# A nanobody against a Marinomonas ComF family protein

A tryptophan sits in a loop of this target just beyond two consecutive prolines, near helices that mix charged and aliphatic side chains. The target is a ComF family protein from Marinomonas, possibly a single domain of it, and the binder is a 124-residue nanobody. Every structure here is predicted, and every verdict on binding comes from scoring those modelled interfaces, with nothing measured.

Target sequence: MDWKKLSTTKISEVYKRLFLNQCYICNIKCQSSLCHPCHEGFPANLKYCQHCKRPTHRTRISCGQCQTNPPPYRTCIAPYRFEGIIKTLIHSIKFNQGTHYIRPLMYRLSKHLIESYPPESWPEQILYVPSHPSRIKERGFCQTRAMATQLRKNLKELLGEKCPTLPKHNPLKKIKNTKAQHSLSRKERLKSPQSSYQLDGPIAKHVALFDDVMTTGSTIENCTKLLLKAGAERVDIWVIARTPDKEY

Starting nanobody: QVQLQESGGGLVQAGGSLRLSCAASGRTDRINAMGWFRQAPGKEREFVAAVRELSGRPYYADSVKGRFTISRDNAKNTVFLQMNSLKPEDTAVYYCAGGRYVFGVLDPKKYDYWGKGTQVTVSS

Structure prediction before any mutation:
């Protein structure tokens, strides 16, 4: 295998898309990585529940679900609805080797985060919702790990010393499926019957929990409860996209 | 890195109008607010107007409210300052500035990148 050839091609393609001012969607030359027409097509989440960022017809302090079951997290940032081009980009990252979309997409999220946090209110630590082990094996990577890594890199350039940390080894783990059961004891699997996740390492008191898409919110709520039980005092939710209700 | 280039300055009679432009190039991903400052001879640099990159929310000094309008061309990373009803006291070098933060936009110390300036002269 020719390491120099493969590396040169990948680096040249990344530079062309990010440093040559080319739109990563339509590839026409522009001053940023995303041209104005393509950005206007992004499904911005403009009317929502202020707690869980669920898209709504009118912005609400609290949707019915949040009134009944207040979310355990403090803040949710979800700049887009999970539809249209955002759905296509995320699907491409997950299933069609579209990893080159990670950097420009995380740049968009970092812009929203910069507007959401005054200097003294940033989380101390970023954690991410891990992909299921069978999906990592199938895809060859964990997309939320790759996304969170790039997001932290972008934020480090903007924030310097105030940038949240990202641990090399995610303490938040997804419990393996039945095929992986031979490598894990049944006792370990059964100890987490309500949650598909467990913690096996230290966490900070103010954590940002990253996931690519928030659908029902149950994964986020379960992970948040686990973090709070383990000693976190505040959990904020960072997602690219929020799924509307089926009714909408 | 980030380069900011002003244009549109010049000489105009009192009551006239000018439009300043500031084009940002390079690592524009580091810019989350853009603003205009001005400095007359013998005076300190003062805030004129600013706009947040994402929300587009404008801010104005009291001395220019109602006469100046800041706007942004989303497609070209360019900020404009439309200056109407110009007065001789508006005479100054106008500087474009860009910052990583969107809080404290009136404070020049919160801006990381500066243009070279463009002269505006308003004759009586």
């Amino acid at each position: 295998m020719d390491w120099k050839k493969l590396s040169t091609t990948k680096i040249s393609e990344v530079y062309k898309r990010l440093f040559l001012n080319q739109c990563y969607i339509c590839n026409i030359k522009c001053q940023s990585s995303l041209c104005h027409p393509c950005h206007e097509g992004f499904p911005a989440n403009l009317k929502y529940c202020q707690h869980c960022k669920r898209p709504t017809h009118r912005t609400r302090i609290s949707c019915g679900q949040c009134q009944t079951n207040p979310p355990p997290y403090r803040t949710c940032i979800a700049p887009y609805r999970f539809e249209g081009i955002i759905k296509t980009l995320i699907h491409s990252i997950k299933f069609n080797q579209g990893t080159h979309y990670i950097r420009p997409l995380m740049y968009r999220l970092s812009k929203h985060l910069i507007e959401s946090y005054p200097p003294e209110s940033w989380p101390e630590q970023i954690l991410y919702v891990p992909s299921h082990p069978s999906r990592i094996k199938e895809r060859g990577f964990c997309q939320t790990r790759a996304m969170a890594t790039q997001l932290r890199k972008n934020l480090k350039e903007l924030l310097g010393e105030k940038c949240p940390t990202l641990p090399k080894h995610n303490p938040l783990k997804k419990i393996k499926n039945t095929k992986a059961q031979h490598s894990l004891s049944r006792k370990e699997r059964l100890k987490s019957p309500q949650s598909s996740y467990q913690l096996d390492g230290p966490i900070a008191k103010h954590v940002a929990l990253f996931d690519d898409v928030m659908t029902t919110g149950s994964t986020i709520e379960n992970c948040t409860k686990l973090l709070l039980k383990a000693g976190a005092e505040r959990v904020d939710i960072w997602v690219i996209a929020r799924t509307p209700d089926k009714e909408y | 890195q980030v380069q900011l280039q002003e244009s549109g300055g010049g000489l105009v009679q009192a009551g006239g109008s000018l439009r300043l432009s500031c084009a940002a190039s390079g690592r524009t991903d580091r810019i989350n607010a853009m603003g205009w400052f001005r400095q007359a001879p013998g005076k300190e640099r003062e805030f004129v107007a600013a706009v947040r990159e994402l929300s587009g929310r404008p801010y104005y000094a009291d001395s220019v409210k109602g006469r100046f309008t800041i706007s942004r061309d989303n497609a070209k990373n360019t900020v404009f300052l439309q200056m109407n009803s110009l007065k001789p006291e508006d005479t100054a070098v106008y500087y474009c500035a860009g910052g990583r933060y969107v809080f404290g936009v009136l404070d020049p110390k919160k801006y990381d990148y500066w243009g070279k300036g463009t002269q505006v002269t308003v004759s009586s």

Numbering runs sequentially along each chain, without an antibody scheme. Substitutions are always in the binder, and each round is compared with the baseline, the best design so far.

## The three binding loops

Round 1 makes N32Y/L54F in CDR1 and CDR2. The starting design has no reliable placement on the target, so its residues have no assignable partners. The calculation disfavors the aromatic pair, and the placement stays uncertain.

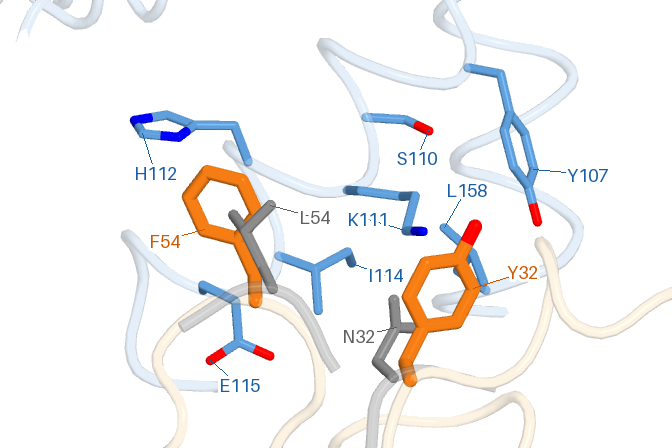
N32Y/L54F near target Y107, K111 and E115, with old side chains gray, new ones orange and target residues blue. Throughout, dashed lines are the polar contacts of just the one model drawn; the discussion ignores those that don't recur across predictions.

Round 2 spreads D29N/R52S/L54I/F103Y across all three loops, removing two charges. This is predicted to be harmful, and no convincing complex emerges.

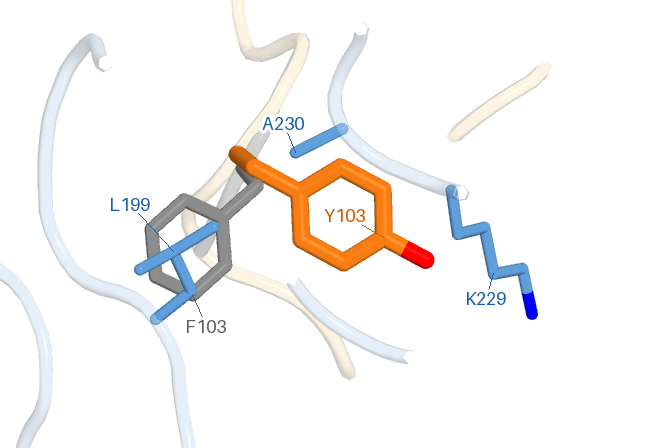
F103Y near target L199, K229 and A230, with the old binder overlaid on the new pose.

In round 3, T28E/D29N/L54F/F103N shifts a negative charge along CDR1 and trades a CDR3 ring for an amide. It is disfavored, with no dependable contacts to say why.

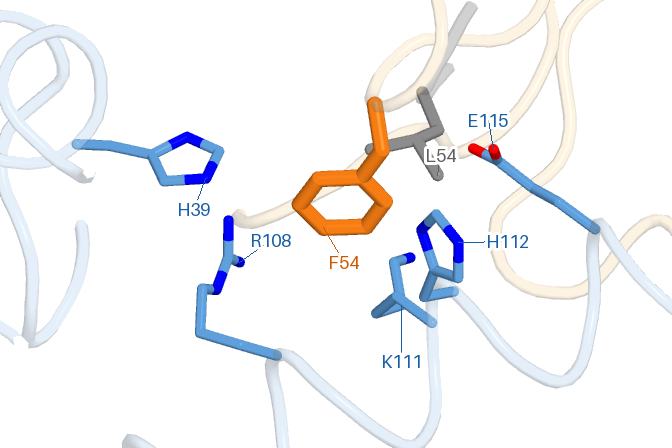
L54F beside target H39, R108, K111, H112 and E115.

Round 4 keeps to conservative changes in CDR3, R100K/V102I/F103Y. The set is predicted to be harmful and leaves the docking unresolved.

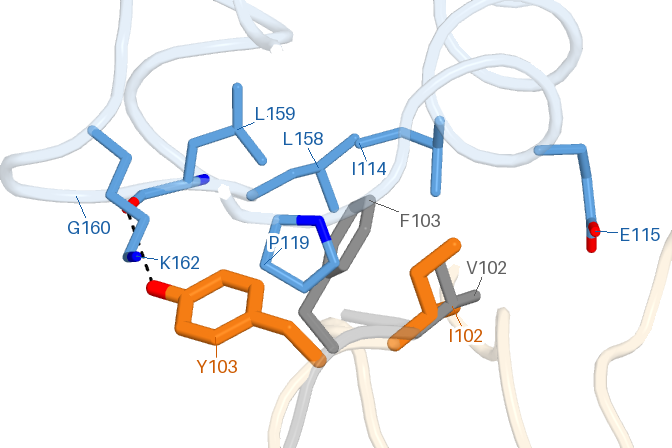
V102I/F103Y near target I114, P119 and L159, with the old binder overlaid on the new pose.

Round 5, N32I/R52F/V102A, makes two polar positions hydrophobic and shortens a valine. The calculation disfavors it, again without settling on an orientation.

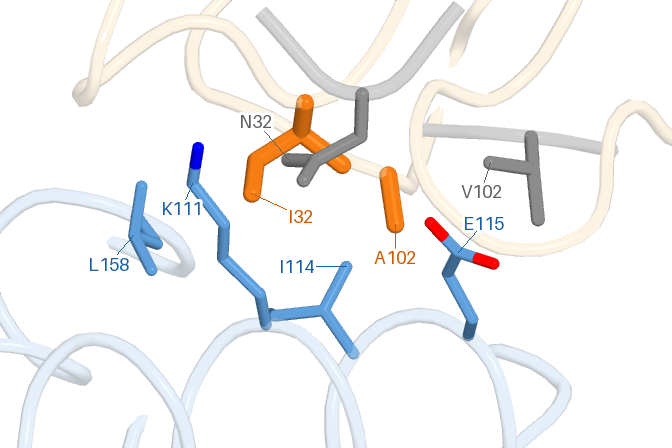
N32I/V102A beside target K111, I114, E115 and L158.

Round 6 tries R52V/S55V/R100G/F103G, removing two arginines and a ring. The predicted effect is harmful. Glycines may loosen CDR3, but there is no trustworthy interface to check that against.

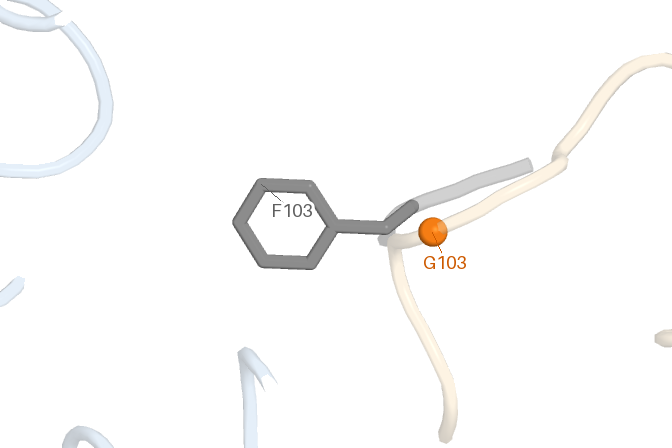
F103G, with the old binder overlaid on the new pose and no target residue close enough to draw.

Round 7 alters CDR1 and CDR2 with R27I/D29S/E53D/L54M. These substitutions are disfavored, and the binder's position remains undefined.

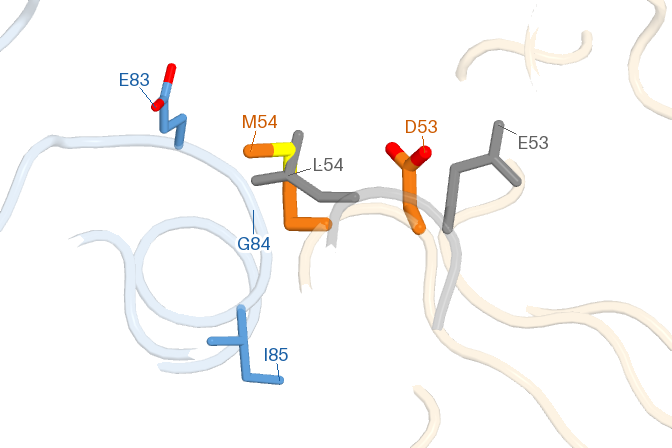
E53D/L54M near target E83, G84 and I85, with the old binder overlaid on the new pose.

Round 8 puts branched aliphatic side chains in CDR1 and CDR3 with N32V/Y101L. The pair is predicted to be harmful and yields no credible docking, so the starting design remains the baseline.

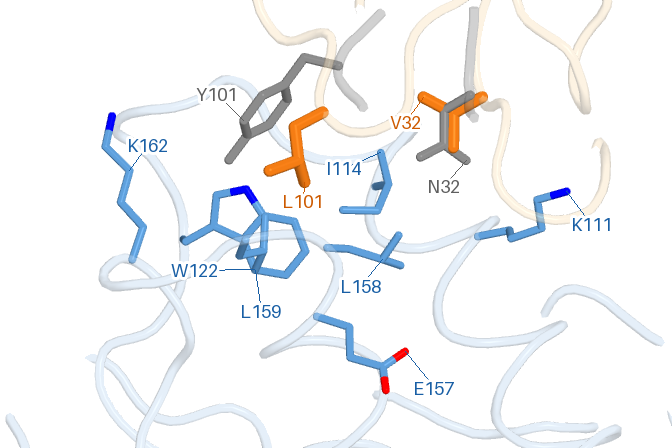
N32V/Y101L near target K111, I114, E157 and L158.

## CDR3 and the surface around target L158

Round 9 makes Y101R/V102A, replacing neighbors that have no assignable partners. The calculation favors it, and it becomes the baseline. A defined pose now appears: binder A102 rests against target I114 and forms a main-chain hydrogen bond with L158, which binder R101 just grazes. A small side chain plausibly lets the two backbones approach. V102A was also in the disfavored round 5, however, so its value may depend on R101 or on keeping binder N32 and R52.

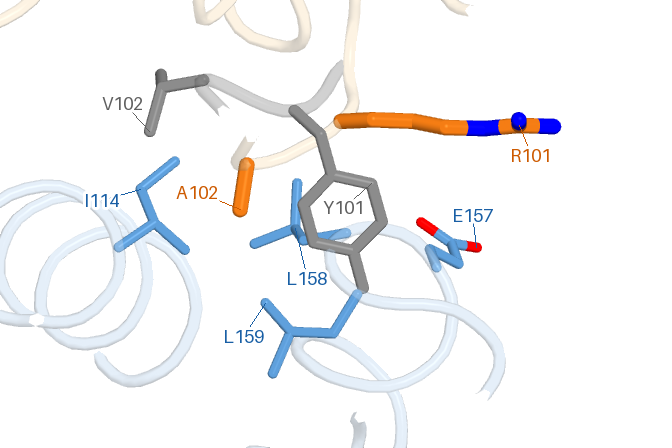
Y101R/V102A beside target I114, E157, L158 and L159, with the old binder overlaid on the new pose.

## The CDR1 edge and the loop at target Q31

Round 10 tests T28N/P58Q. Binder T28 brushes target Q31 and S32, while P58 in CDR2 has no lasting partner. The pair is predicted to be harmless, about level with the baseline, and is not kept. N28 makes a backbone hydrogen bond with Q31, and binder D29 now lies against target S33 and bonds to its main chain. Such exposed bonds may gain little over bonds to water.

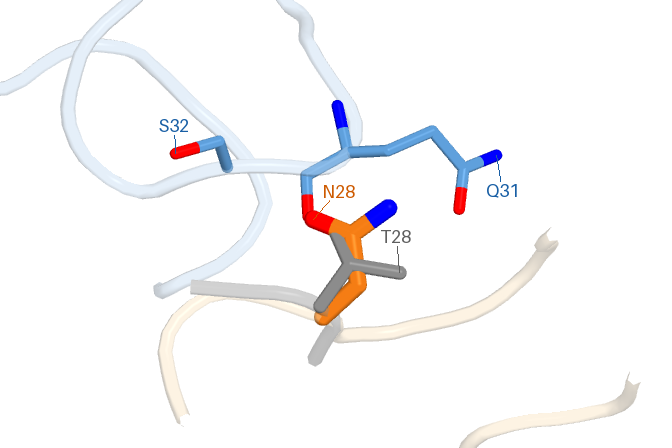
T28N beside target Q31 and S32.

## The hydrophobic patch and its borders

Round 11 brings in R52Y/R101Y/A102I/F103Y. Binder R52 lightly touches target I114 and E115, R101 and A102 sit at L158 as before, and F103 lies against P119, L159 and K162. The calculation strongly disfavors the set. The defined pose is lost, perhaps because isoleucine crowds the backbone pairing or the added hydroxyl at 103 suits its largely nonpolar surroundings poorly. Losing the arginines could matter as much.

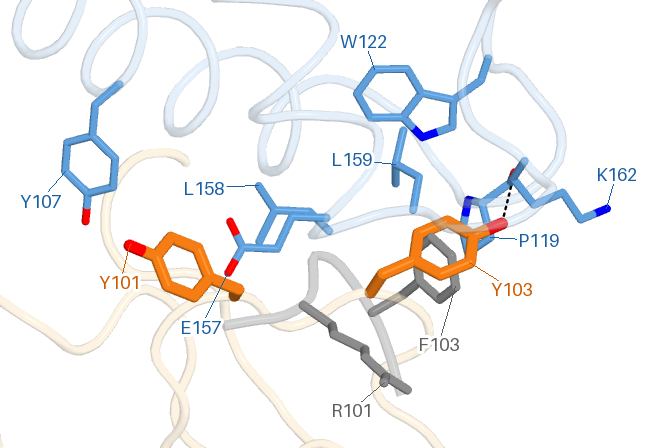
R101Y/F103Y near target P119, W122, E157 and L159.

## The loop supports

Round 12 combines T28N/M34F/G99S. Binder T28 still only skims target Q31 and S32, and M34 and G99 make no persistent contact. This combination is predicted to be helpful, and all three substitutions are carried forward. N28 touches as lightly as threonine did, and F34 and S99 stay off the target. Elsewhere, binder A102 gains packing against L158, while D29 loses a backbone hydrogen bond to target K111. Since T28N brought no gain alongside P58Q, the other two may be shaping the loops from behind, though neither is tested alone.

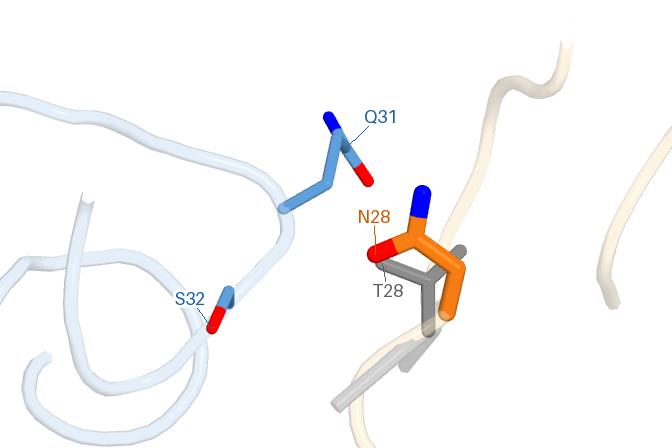
T28N next to target Q31 and S32.

Round 13 makes A33I/P58Q/V105S/D112Q, at positions that all lack a stable target contact. It is favored by the calculation and becomes the baseline. The new side chains also stay clear of the target, but other contacts shift. Binder N32 hydrogen-bonds to target Y107, and R101 to the backbone of E157. Binder S55 settles against target E115, although the backbones of L54 and S55 lose their bonds to it. An indirect adjustment of the loops seems likely, with no single substitution identifiable as the cause.

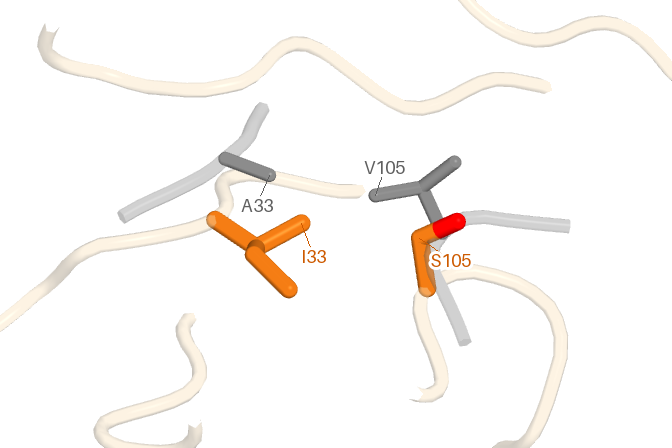
A33I/V105S, with no target residue close enough to draw.

## The charged helices and the patch at target W122

Round 14 tries R30Y/S55R/F103V. Binder R30 leans on target Y107 and forms a salt bridge with E157, S55 packs against and hydrogen-bonds to E115, and F103 covers P119, W122 and L159. The set is predicted to be very harmful. No reliable pose survives. Tyrosine cannot replace the ion pair, arginine may be too long for the serine's place, and valine probably covers too little of the patch.

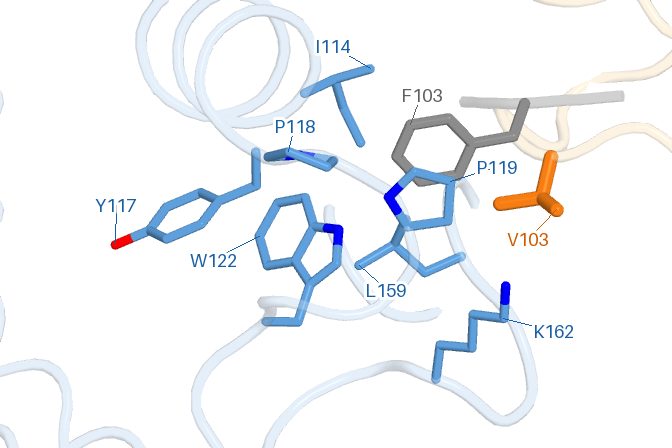
F103V near target I114, P119, W122 and L159.

Round 15 makes G26K/R30G/L54N/F103L. Binder G26 barely reaches target Q31, L54 lies across K111, H112 and E115, and R30 and F103 have the partners just described. The calculation disfavors this by a wide margin, and the docking becomes uncertain. Glycine removes the salt bridge, asparagine is a poorer match for the aliphatic stems of lysine and glutamate, and leucine lacks a flat ring. Any of these could contribute.

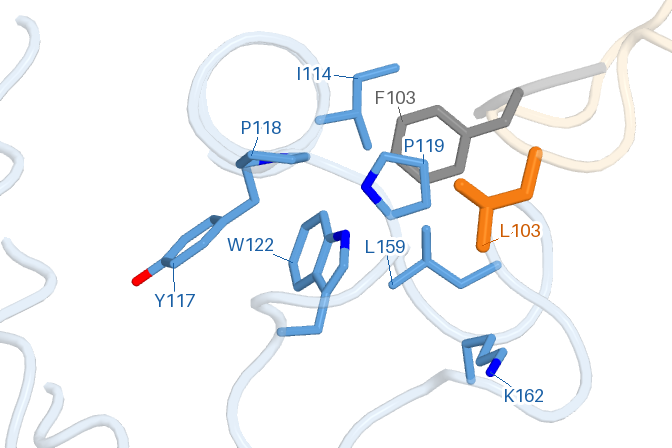
F103L near target I114, P119, W122 and L159.

Round 16 tests N28T/R52L/R101Y. Binder N28 hydrogen-bonds to target Q31, R52 packs and forms a salt bridge with E115, and R101 bonds to the backbone of E157. The predicted effect is severely harmful. The pose is lost even with F103 intact. Threonine at 28 was compatible with docking earlier, so the lost arginines are the likelier cause.

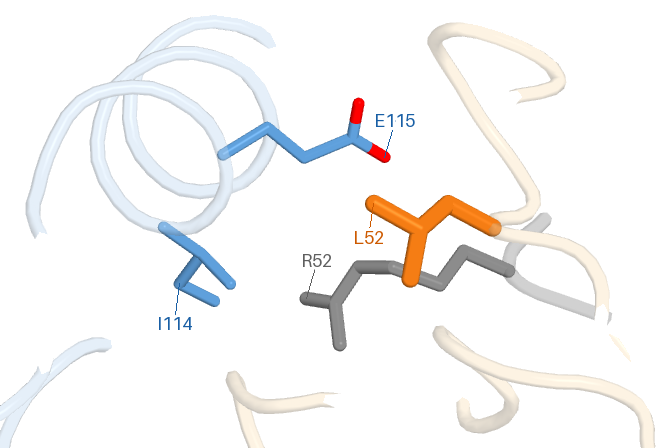
R52L beside target I114 and E115.

## What the target wants

The best design is that of round 13, carrying T28N/A33I/M34F/P58Q/G99S/Y101R/V102A/V105S/D112Q. It is predicted to be far better than the start, though confidence in its interface is only moderate.

Final nanobody: QVQLQESGGGLVQAGGSLRLSCAASGRNDRINIFGWFRQAPGKEREFVAAVRELSGRQYYADSVKGRFTISRDNAKNTVFLQMNSLKPEDTAVYYCAGSRRAFGSLDPKKYQYWGKGTQVTVSS

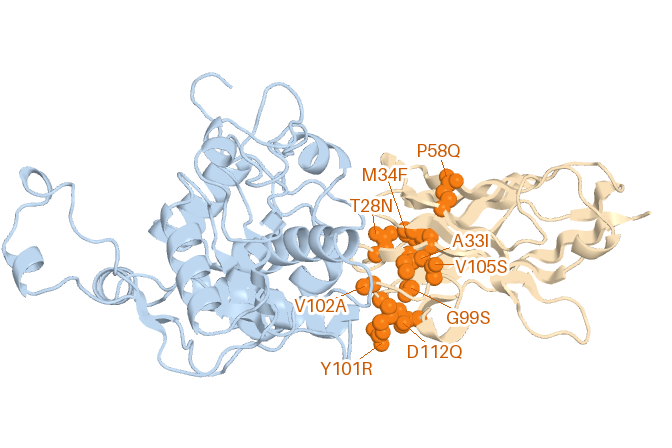
The final complex, with the target pale blue, the binder pale orange and side chains that differ from the start as orange spheres.

The predictions favor a compact hydrophobic CDR3 tip. Binder A102 fits against target I114 and L158 and pairs with the L158 backbone, while F103 covers P119, W122 and L159. Binder L54 adds packing across target K111, H112 and E115.

Around this they favor complementary charges: binder R30 and R100 against target E157, R101 at its backbone, R52 against E115, and E53 against K111. Short polar side chains complete the rim, with binder N28 at target Q31, D29 at S33, N32 at Y107 and K111, and S55 at E115. Substitutions off the interface, in and beside the loops, are also worth exploring.

The predictions argue against enlarging position 102, making N32 hydrophobic, or replacing F103, L54 or the arginines at 30, 52, 100 and 101. Every round changes several residues at once, so these cautions rest on combinations and modelled contacts, and no position is tested alone.